# Antibody replacements against SrfA

The target is the SrfA protein from Gammaproteobacteria.

Target sequence: MAEPQDKYTRRTGRTWADDQATYNRLREEADAARQKLRESGYSGAEYDQLRQAAFDLNRKANQYWEQMLSDLRQED

Starting Fv, with heavy (HC) and light (LC) chains each numbered sequentially: VH: QVQLVQSGAEVKKPGASVKVSCKAFGYTFTVHVIHWVRQAPGQGLEWVGWILAELDFTRYAQKFQGRVTMTRDTSISTAYMELSRLRSDDTAVYYCARLPSRSQPGDNSWGQGTMVTVSS VL: DIQMTQSPSSVSASVGDRVTIACQASQYIDNDLNWYQQRPGKAPQLLIYAASNLQSGVPSRFSGSGSGTDFTLTINSLQPEDFATYYCQQSFDQPLTFGGGTKLEIK

Folding the sequences together gives this model.
Amino acid sequence: MAEPQDKYTRRTGRTWADDQATYNRLREEADAARQKLRESGYSGAEYDQLRQAAFDLNRKANQYWEQMLSDLRQED
Amino acid sequence: QVQLVQSGAEVKKPGASVKVSCKAFGYTFTVHVIHWVRQAPGQGLEWVGWILAELDFTRYAQKFQGRVTMTRDTSISTAYMELSRLRSDDTAVYYCARLPSRSQPGDNSWGQGTMVTVSS
Amino acid sequence: DIQMTQSPSSVSASVGDRVTIACQASQYIDNDLNWYQQRPGKAPQLLIYAASNLQSGVPSRFSGSGSGTDFTLTINSLQPEDFATYYCQQSFDQPLTFGGGTKLEIK
Repeated sequence: MAEPQDKYTRRTGRTWADDQATYNRLREEADAARQKLRESGYSGAEYDQLRQAAFDLNRKANQYWEQMLSDLRQED
Repeated sequence: QVQLVQSGAEVKKPGASVKVSCKAFGYTFTVHVIHWVRQAPGQGLEWVGWILAELDFTRYAQKFQGRVTMTRDTSISTAYMELSRLRSDDTAVYYCARLPSRSQPGDNSWGQGTMVTVSS
Repeated sequence: DIQMTQSPSSVSASVGDRVTIACQASQYIDNDLNWYQQRPGKAPQLLIYAASNLQSGVPSRFSGSGSGTDFTLTINSLQPEDFATYYCQQSFDQPLTFGGGTKLEIK
């Protein structure tokens, strides 16, 4: 199994499966924040706070995923 | 160059399933995401989901969850999208594509499209 | 889901005109915005990625600007081959979403 996943583990010190679990958790948090923002109707007293939380969590999840893909594709 | 070649047009009855194939050339198939995007006649573009072939890891748009399955056969560099319980509003051209992302800015390759017609 | 609102839905213009197409996201998407051209019967083709970056092989009369929620595609001297439908698409969050399209008619 000298496949991309084995190389991934050597490069990062983590397995793809572990990083995938972390990404799934981050995505769930981002999705929940986006849902709260939708339920607000994009208005109201808490709108700025909900908007910022949704943005921050989504950015964090996306950055994690893009780094995972970058590490998977890296050539030795 | 990257090339995506899709299976031919399909005509289906409501309630049936369809499986569209997308064969990839010119890149390491397993480490790149393949997106599926559809377009109803005279309408705009709609994202269905993606698959990362190496890990059989998928994400689907919520409206398709439970009806769509994306798979692959890495031995022939081919991705598949299967849509079940078809209804007339599933009539569309289905594209497989590589799309831009932060890790691959400017990424762009589209299959030629597969027309799926659902009619009684 | 992030809604992408394009305007206008169609535009009729003459060769040589400057055409501007707007795209607005329902929430902040940073610069994760792409523009595509689709000719009749063909798959979409990338024009602009990350709001303002011109794809290789795309004529320099195309330009993109904006960030956050408001984005613009500009064609600075419309040519006959620019007859097509144009779509914006956000890649900030899933599901990926496209604008409703702008049909550009020459003449």

All structures and outcomes here are computed predictions, untested by experiment.

## HC F57D + R59L

HC F57 rests against target Q20, Y23 and W65, and HC R59 against target R27. True or false: this pair strengthens predicted binding.

False; modelled binding weakens, and the start remains the incumbent. The mutant has no reliable placement, perhaps because aspartate suits the aromatic patch poorly, though either replacement could be responsible.

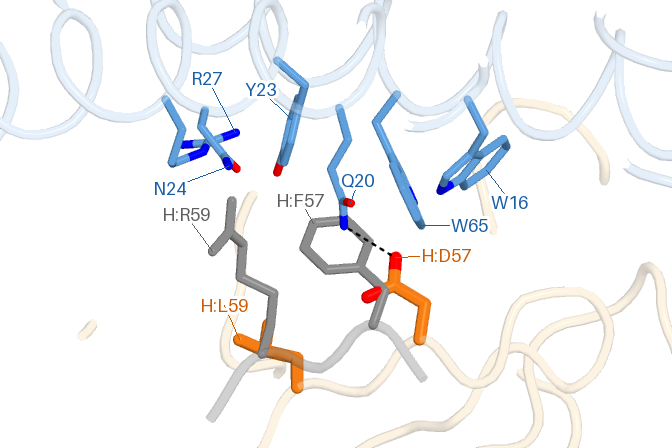
HC F57D + R59L near target Y23, R27 and W65, with old side chains gray, new ones orange and target residues blue. Each close-up shows one of several predicted models, with close polar atoms joined by dashes; the text counts only contacts that most of the models share.

## HC F57H + LC D30S

HC F57 covers target Q20, Y23 and W65, while LC D30 forms a salt bridge with target R59. Is this mutant a gain or a loss?

Seemingly a loss in predicted binding. Its position is uncertain; a more polar ring and the missing negative charge may both contribute.

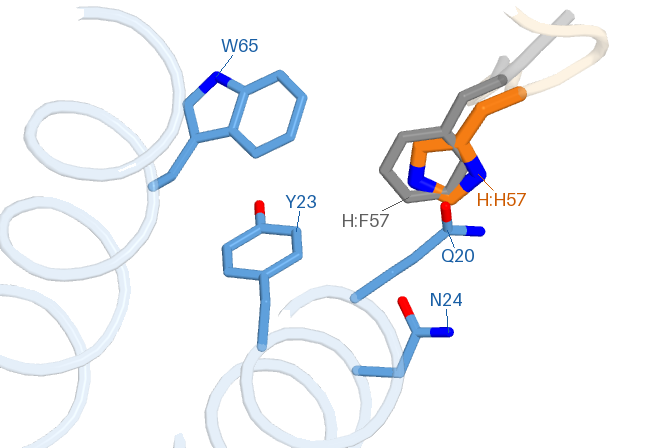
HC F57H, overlaid on the incumbent's pose, near target Q20, Y23 and W65.

## HC V31P + F57L

HC V31 touches target P4, L72 and R73, with a backbone hydrogen bond to R73. HC F57 meets target Q20, Y23 and W65. What is this pair likely to do to binding?

Likely diminish it greatly. No dependable complex emerges. Proline may distort the loop's backbone, but its effect cannot be separated from leucine's.

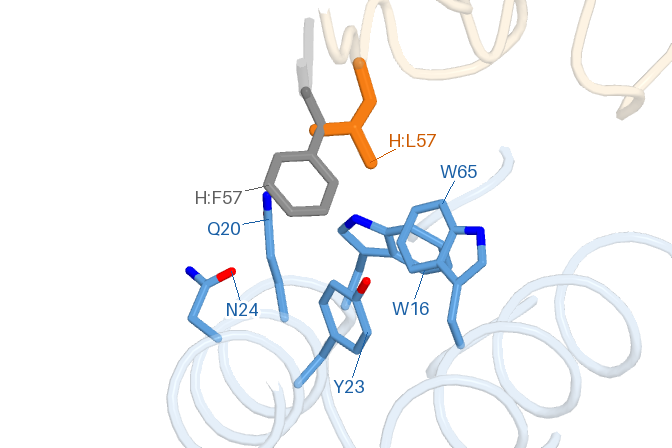
HC F57L near target Q20, Y23 and W65.

## LC Y28L + D30E

LC Y28 lies against target F55, and LC D30 pairs with target R59. How would you rate these replacements?

Beneficial, most likely, and the mutant becomes the incumbent. Leucine keeps the F55 contact, while glutamate retains the salt bridge and presses against target F55 and R59. HC E54 loses its hydrogen bond to target Q5. A better fit around F55 is plausible, from either replacement.

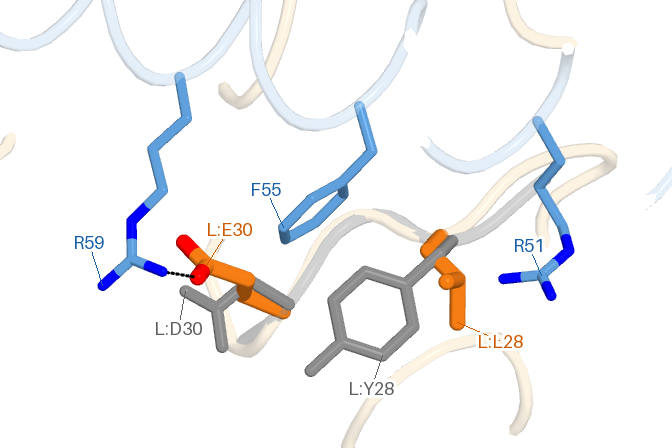
LC Y28L + D30E near target R51, F55 and R59.

## HC S103Q

HC S103 hydrogen-bonds to target E66 and R73, and also holds E66 through a backbone bond. True or false: glutamine strengthens predicted binding.

False; computed binding gets far weaker, with no trustworthy pose. The longer side chain probably cannot fit where serine makes its short-range bonds.

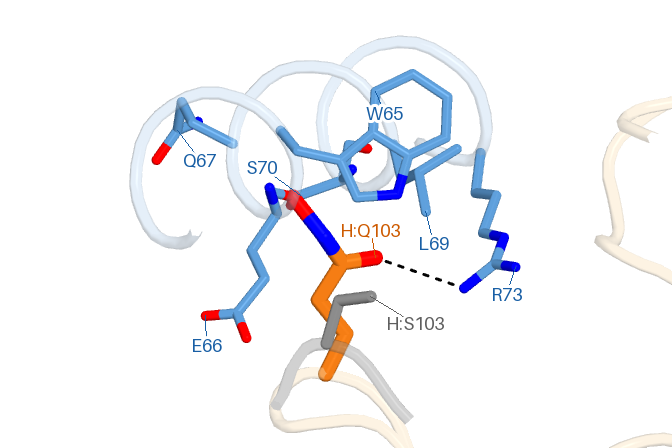
HC S103Q near target E66, S70 and R73.

## HC L52S + L55H

HC L52 nestles against target W16, L69 and L72, and HC L55 against target Q5 and W16. Would you call this pair a gain or a loss?

Seemingly a large loss in modelled binding. The antibody's placement becomes unclear. Both replacements add polarity, which may leave this hydrophobic patch poorly covered.

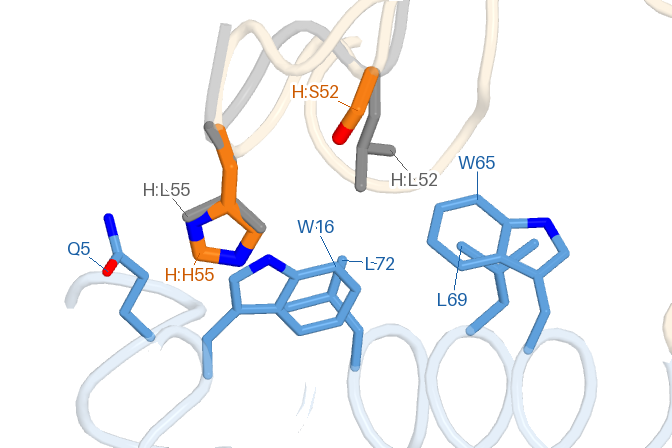
HC L52S + L55H, overlaid on the incumbent's pose, near target W16, L69 and L72.

## HC L55Y + F57L

HC L55 contacts target Q5 and W16; HC F57 contacts target Q20, Y23 and W65. What are these replacements likely to do to binding?

Likely enhance it, and both join the incumbent. Tyrosine spans target W16 and L72, while leucine keeps target Q20 and W65 but gives up Y23. HC E54 leaves target P4. An aromatic ring may be more useful at HC 55 than at 57, though neither replacement is isolated.

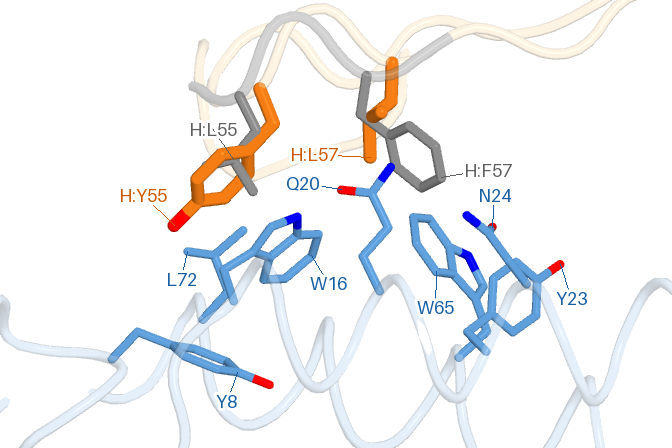
HC L55Y + F57L near target W16, Q20, W65 and L72.

## LC E30D

LC E30 leans on target F55 and R59 and forms a salt bridge with the latter. How would you rate a return to aspartate?

Beneficial, most likely, giving a new incumbent. Aspartate keeps the bridge and the F55 contact, and LC L28 now reaches target R51. The shorter acid may seat the loop better, which suggests that the earlier LC gain owes more to Y28L.

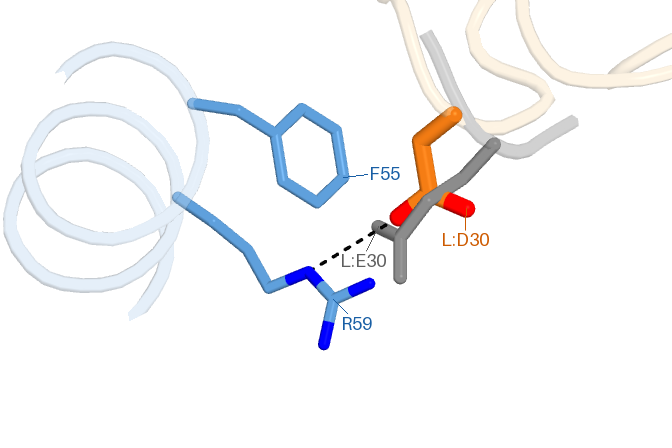
LC E30D near target F55 and R59.

## HC E54V + LC F92N

HC E54 touches target L72. LC F92 lies across target F55, N58 and R59, with backbone hydrogen bonds to N58 and N62. True or false: this pair strengthens predicted binding.

False; binding is expected to weaken. Valine touches target Q5 and L72, and nearby contacts shift, with HC L52 losing target L69. Asparagine keeps the backbone bonds and adds a hydrogen bond to target N58, but loses the ring's packing. That may be the main cost, although valine could share the blame.

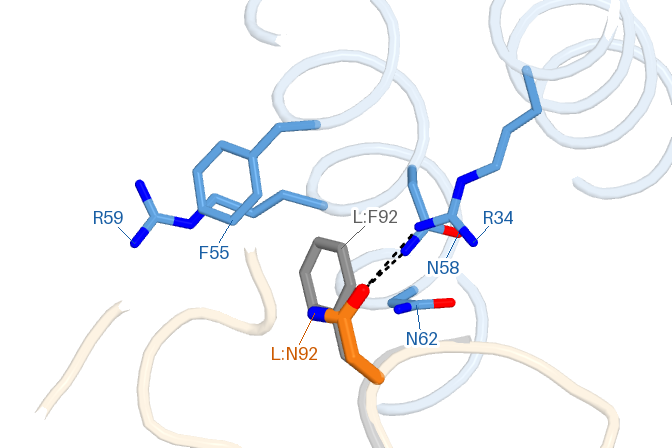
LC F92N near target F55, N58, R59 and N62.

## HC S103K

HC S103 links target E66 and R73 through hydrogen bonds. Is lysine a gain or a loss, in your view?

Seemingly a severe loss in predicted binding, with no settled pose. Lysine could in principle pair with E66, but it probably crowds the site and brings positive charge near R73.

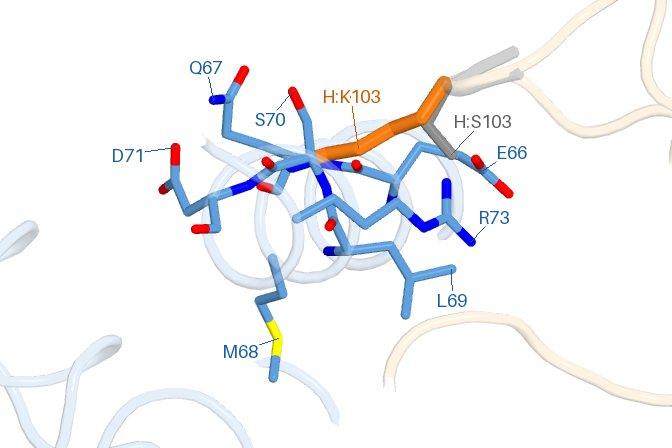
HC S103K, overlaid on the incumbent's pose, near target E66 and R73.

## LC F92G + D93K

LC F92 covers target F55, N58 and R59. LC D93 touches target N58 and forms salt bridges with target R27 and R34. What is this mutant likely to do to binding?

Likely diminish it sharply. The complex cannot be modelled reliably. Glycine removes the ring and lysine would face two arginines, so either could explain the drop.

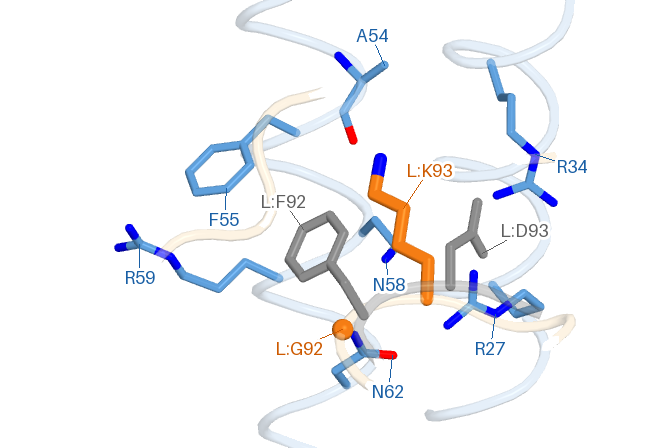
LC F92G + D93K, overlaid on the incumbent's pose, near target R27, R34 and F55.

## LC F92Q

Here LC F92, which rests on target F55, N58 and R59, changes alone. How would you rate glutamine in its place?

Harmful, most likely. Glutamine retains the F55 contact and the backbone bonds, and adds hydrogen bonds to target N58 and N62. These apparently do not repay the loss of the ring's broader packing.

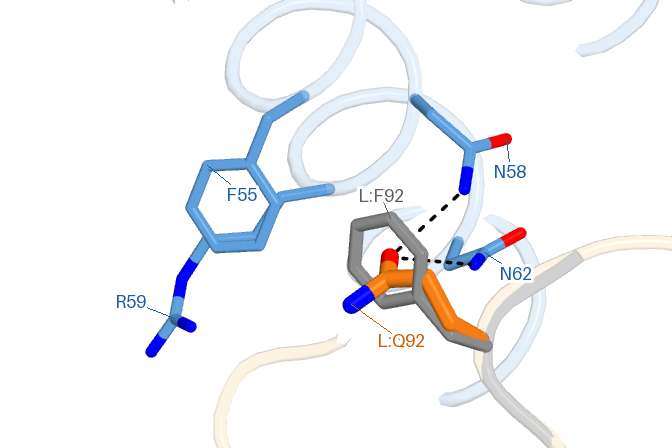
LC F92Q near target F55, N58, R59 and N62.

## HC Y55W + L57Y

HC Y55 meets target W16 and L72, and HC L57 meets target Q20 and W65. True or false: these larger side chains strengthen predicted binding.

False; modelled binding gets weaker. Both positions keep their partners, tryptophan adds target Q5, and tyrosine hydrogen-bonds to target N24. HC E54 shifts from target L72 to P4. The contacts do not explain the decline.

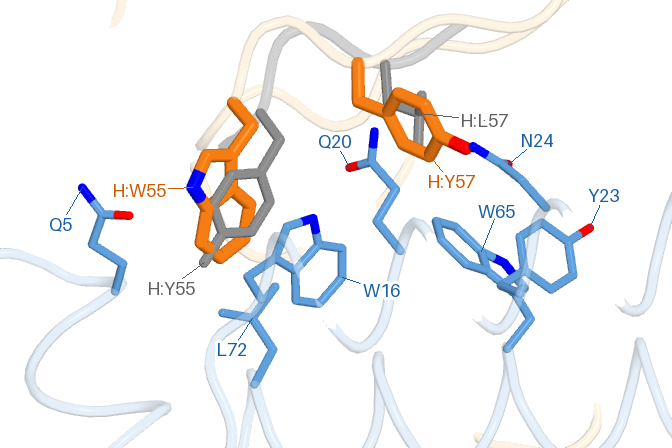
HC Y55W + L57Y near target W16, N24, W65 and L72.

## HC R102F

HC R102 sits against target E66. Would you judge phenylalanine a gain or a loss?

Seemingly a loss in computed binding. The ring still touches E66, and a backbone hydrogen bond to it appears. Arginine's positive charge may suit this acidic neighbour better, even without a salt bridge.

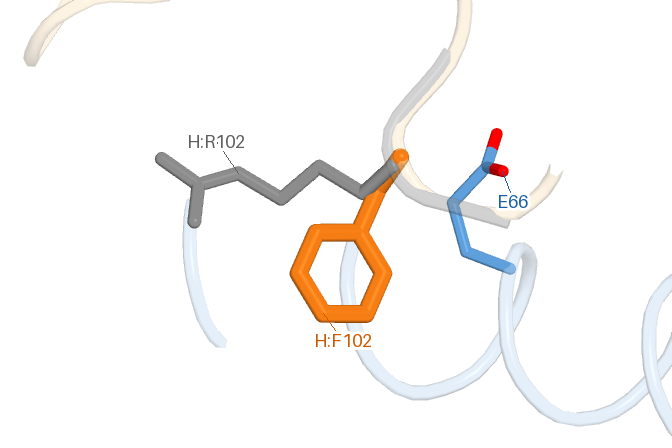
HC R102F beside target E66.

## HC R102G + LC L28Y

HC R102 contacts target E66, while LC L28 contacts target R51 and F55. What is this pair likely to do to binding?

Likely diminish it greatly. Glycine only grazes E66, and neighbouring HC S103 loses its bonds and packing with that residue. Tyrosine keeps F55 but not R51. A loosened HC loop is a plausible cause, with the LC replacement possibly adding to it.

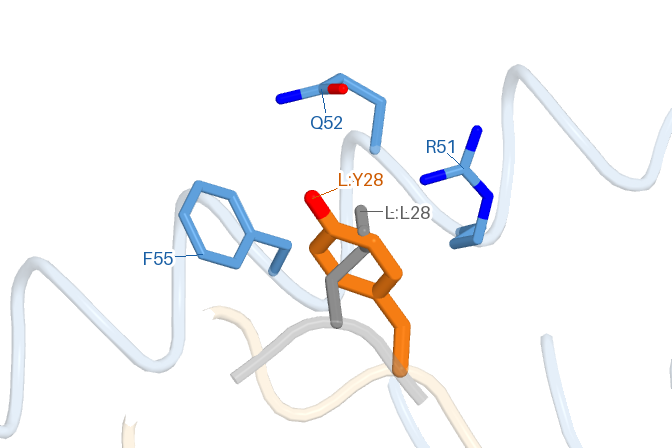
LC L28Y near target R51, Q52 and F55.

## HC S101Y

HC S101 hydrogen-bonds to target E66. How would you rate tyrosine here?

Harmful, most likely, so the incumbent stands. Tyrosine reaches target L69 but gives up the E66 bond. Target E66 also loses its contact with HC R102 and its backbone bond with HC S103, while HC E54 leaves target L72. The bulky ring probably displaces the loop.

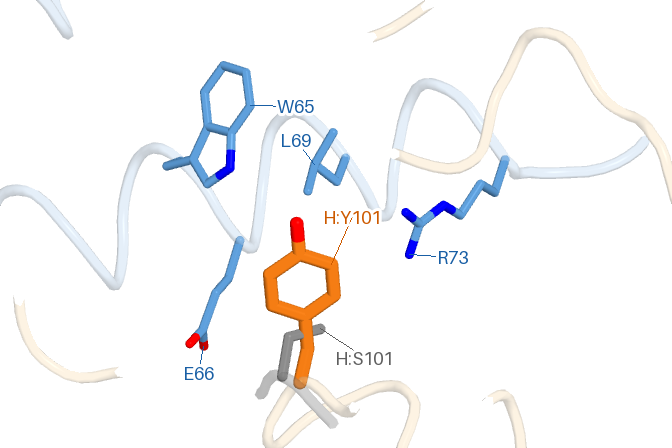
HC S101Y near target E66 and L69.

## What SrfA wants from a binder

The best design carries HC L55Y + F57L and LC Y28L, with LC D30 restored, and is predicted to bind far better than the start, in a confidently modelled complex.

Final sequence: VH: QVQLVQSGAEVKKPGASVKVSCKAFGYTFTVHVIHWVRQAPGQGLEWVGWILAEYDLTRYAQKFQGRVTMTRDTSISTAYMELSRLRSDDTAVYYCARLPSRSQPGDNSWGQGTMVTVSS VL: DIQMTQSPSSVSASVGDRVTIACQASQLIDNDLNWYQQRPGKAPQLLIYAASNLQSGVPSRFSGSGSGTDFTLTINSLQPEDFATYYCQQSFDQPLTFGGGTKLEIK

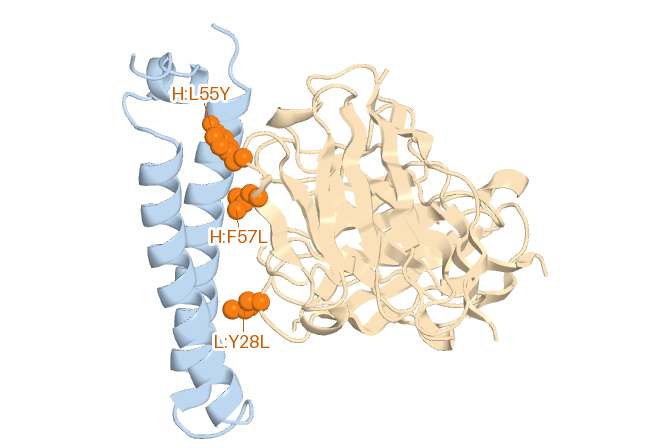
The final complex, with the target pale blue, the binder pale orange and side chains that differ from the start as orange spheres.

On the HC, the predictions favor hydrophobic cover for target W16, W65, L69 and L72, supplied by W50, L52, Y55 and L57. Around target E66 and R73, they favor small hydrogen-bonding serines at HC 101 and 103 with arginine between them, supported by HC V31 and H32.

On the LC, they favor leucine at 28 and phenylalanine at 92 against target F55. Aspartates suit the basic surface nearby, with LC D30 facing target R59 and LC D93 facing target R27 and R34.

They argue against bulk at HC 101 or 103, removing the arginine at HC 102, and polar replacements at LC 92. Evidence from paired replacements also cautions against proline at HC 31, polar residues at HC 52 and 55, further enlarging HC 55 and 57 together, and positive charge at LC 93. Extra hydrogen bonds alone do not ensure better predicted binding.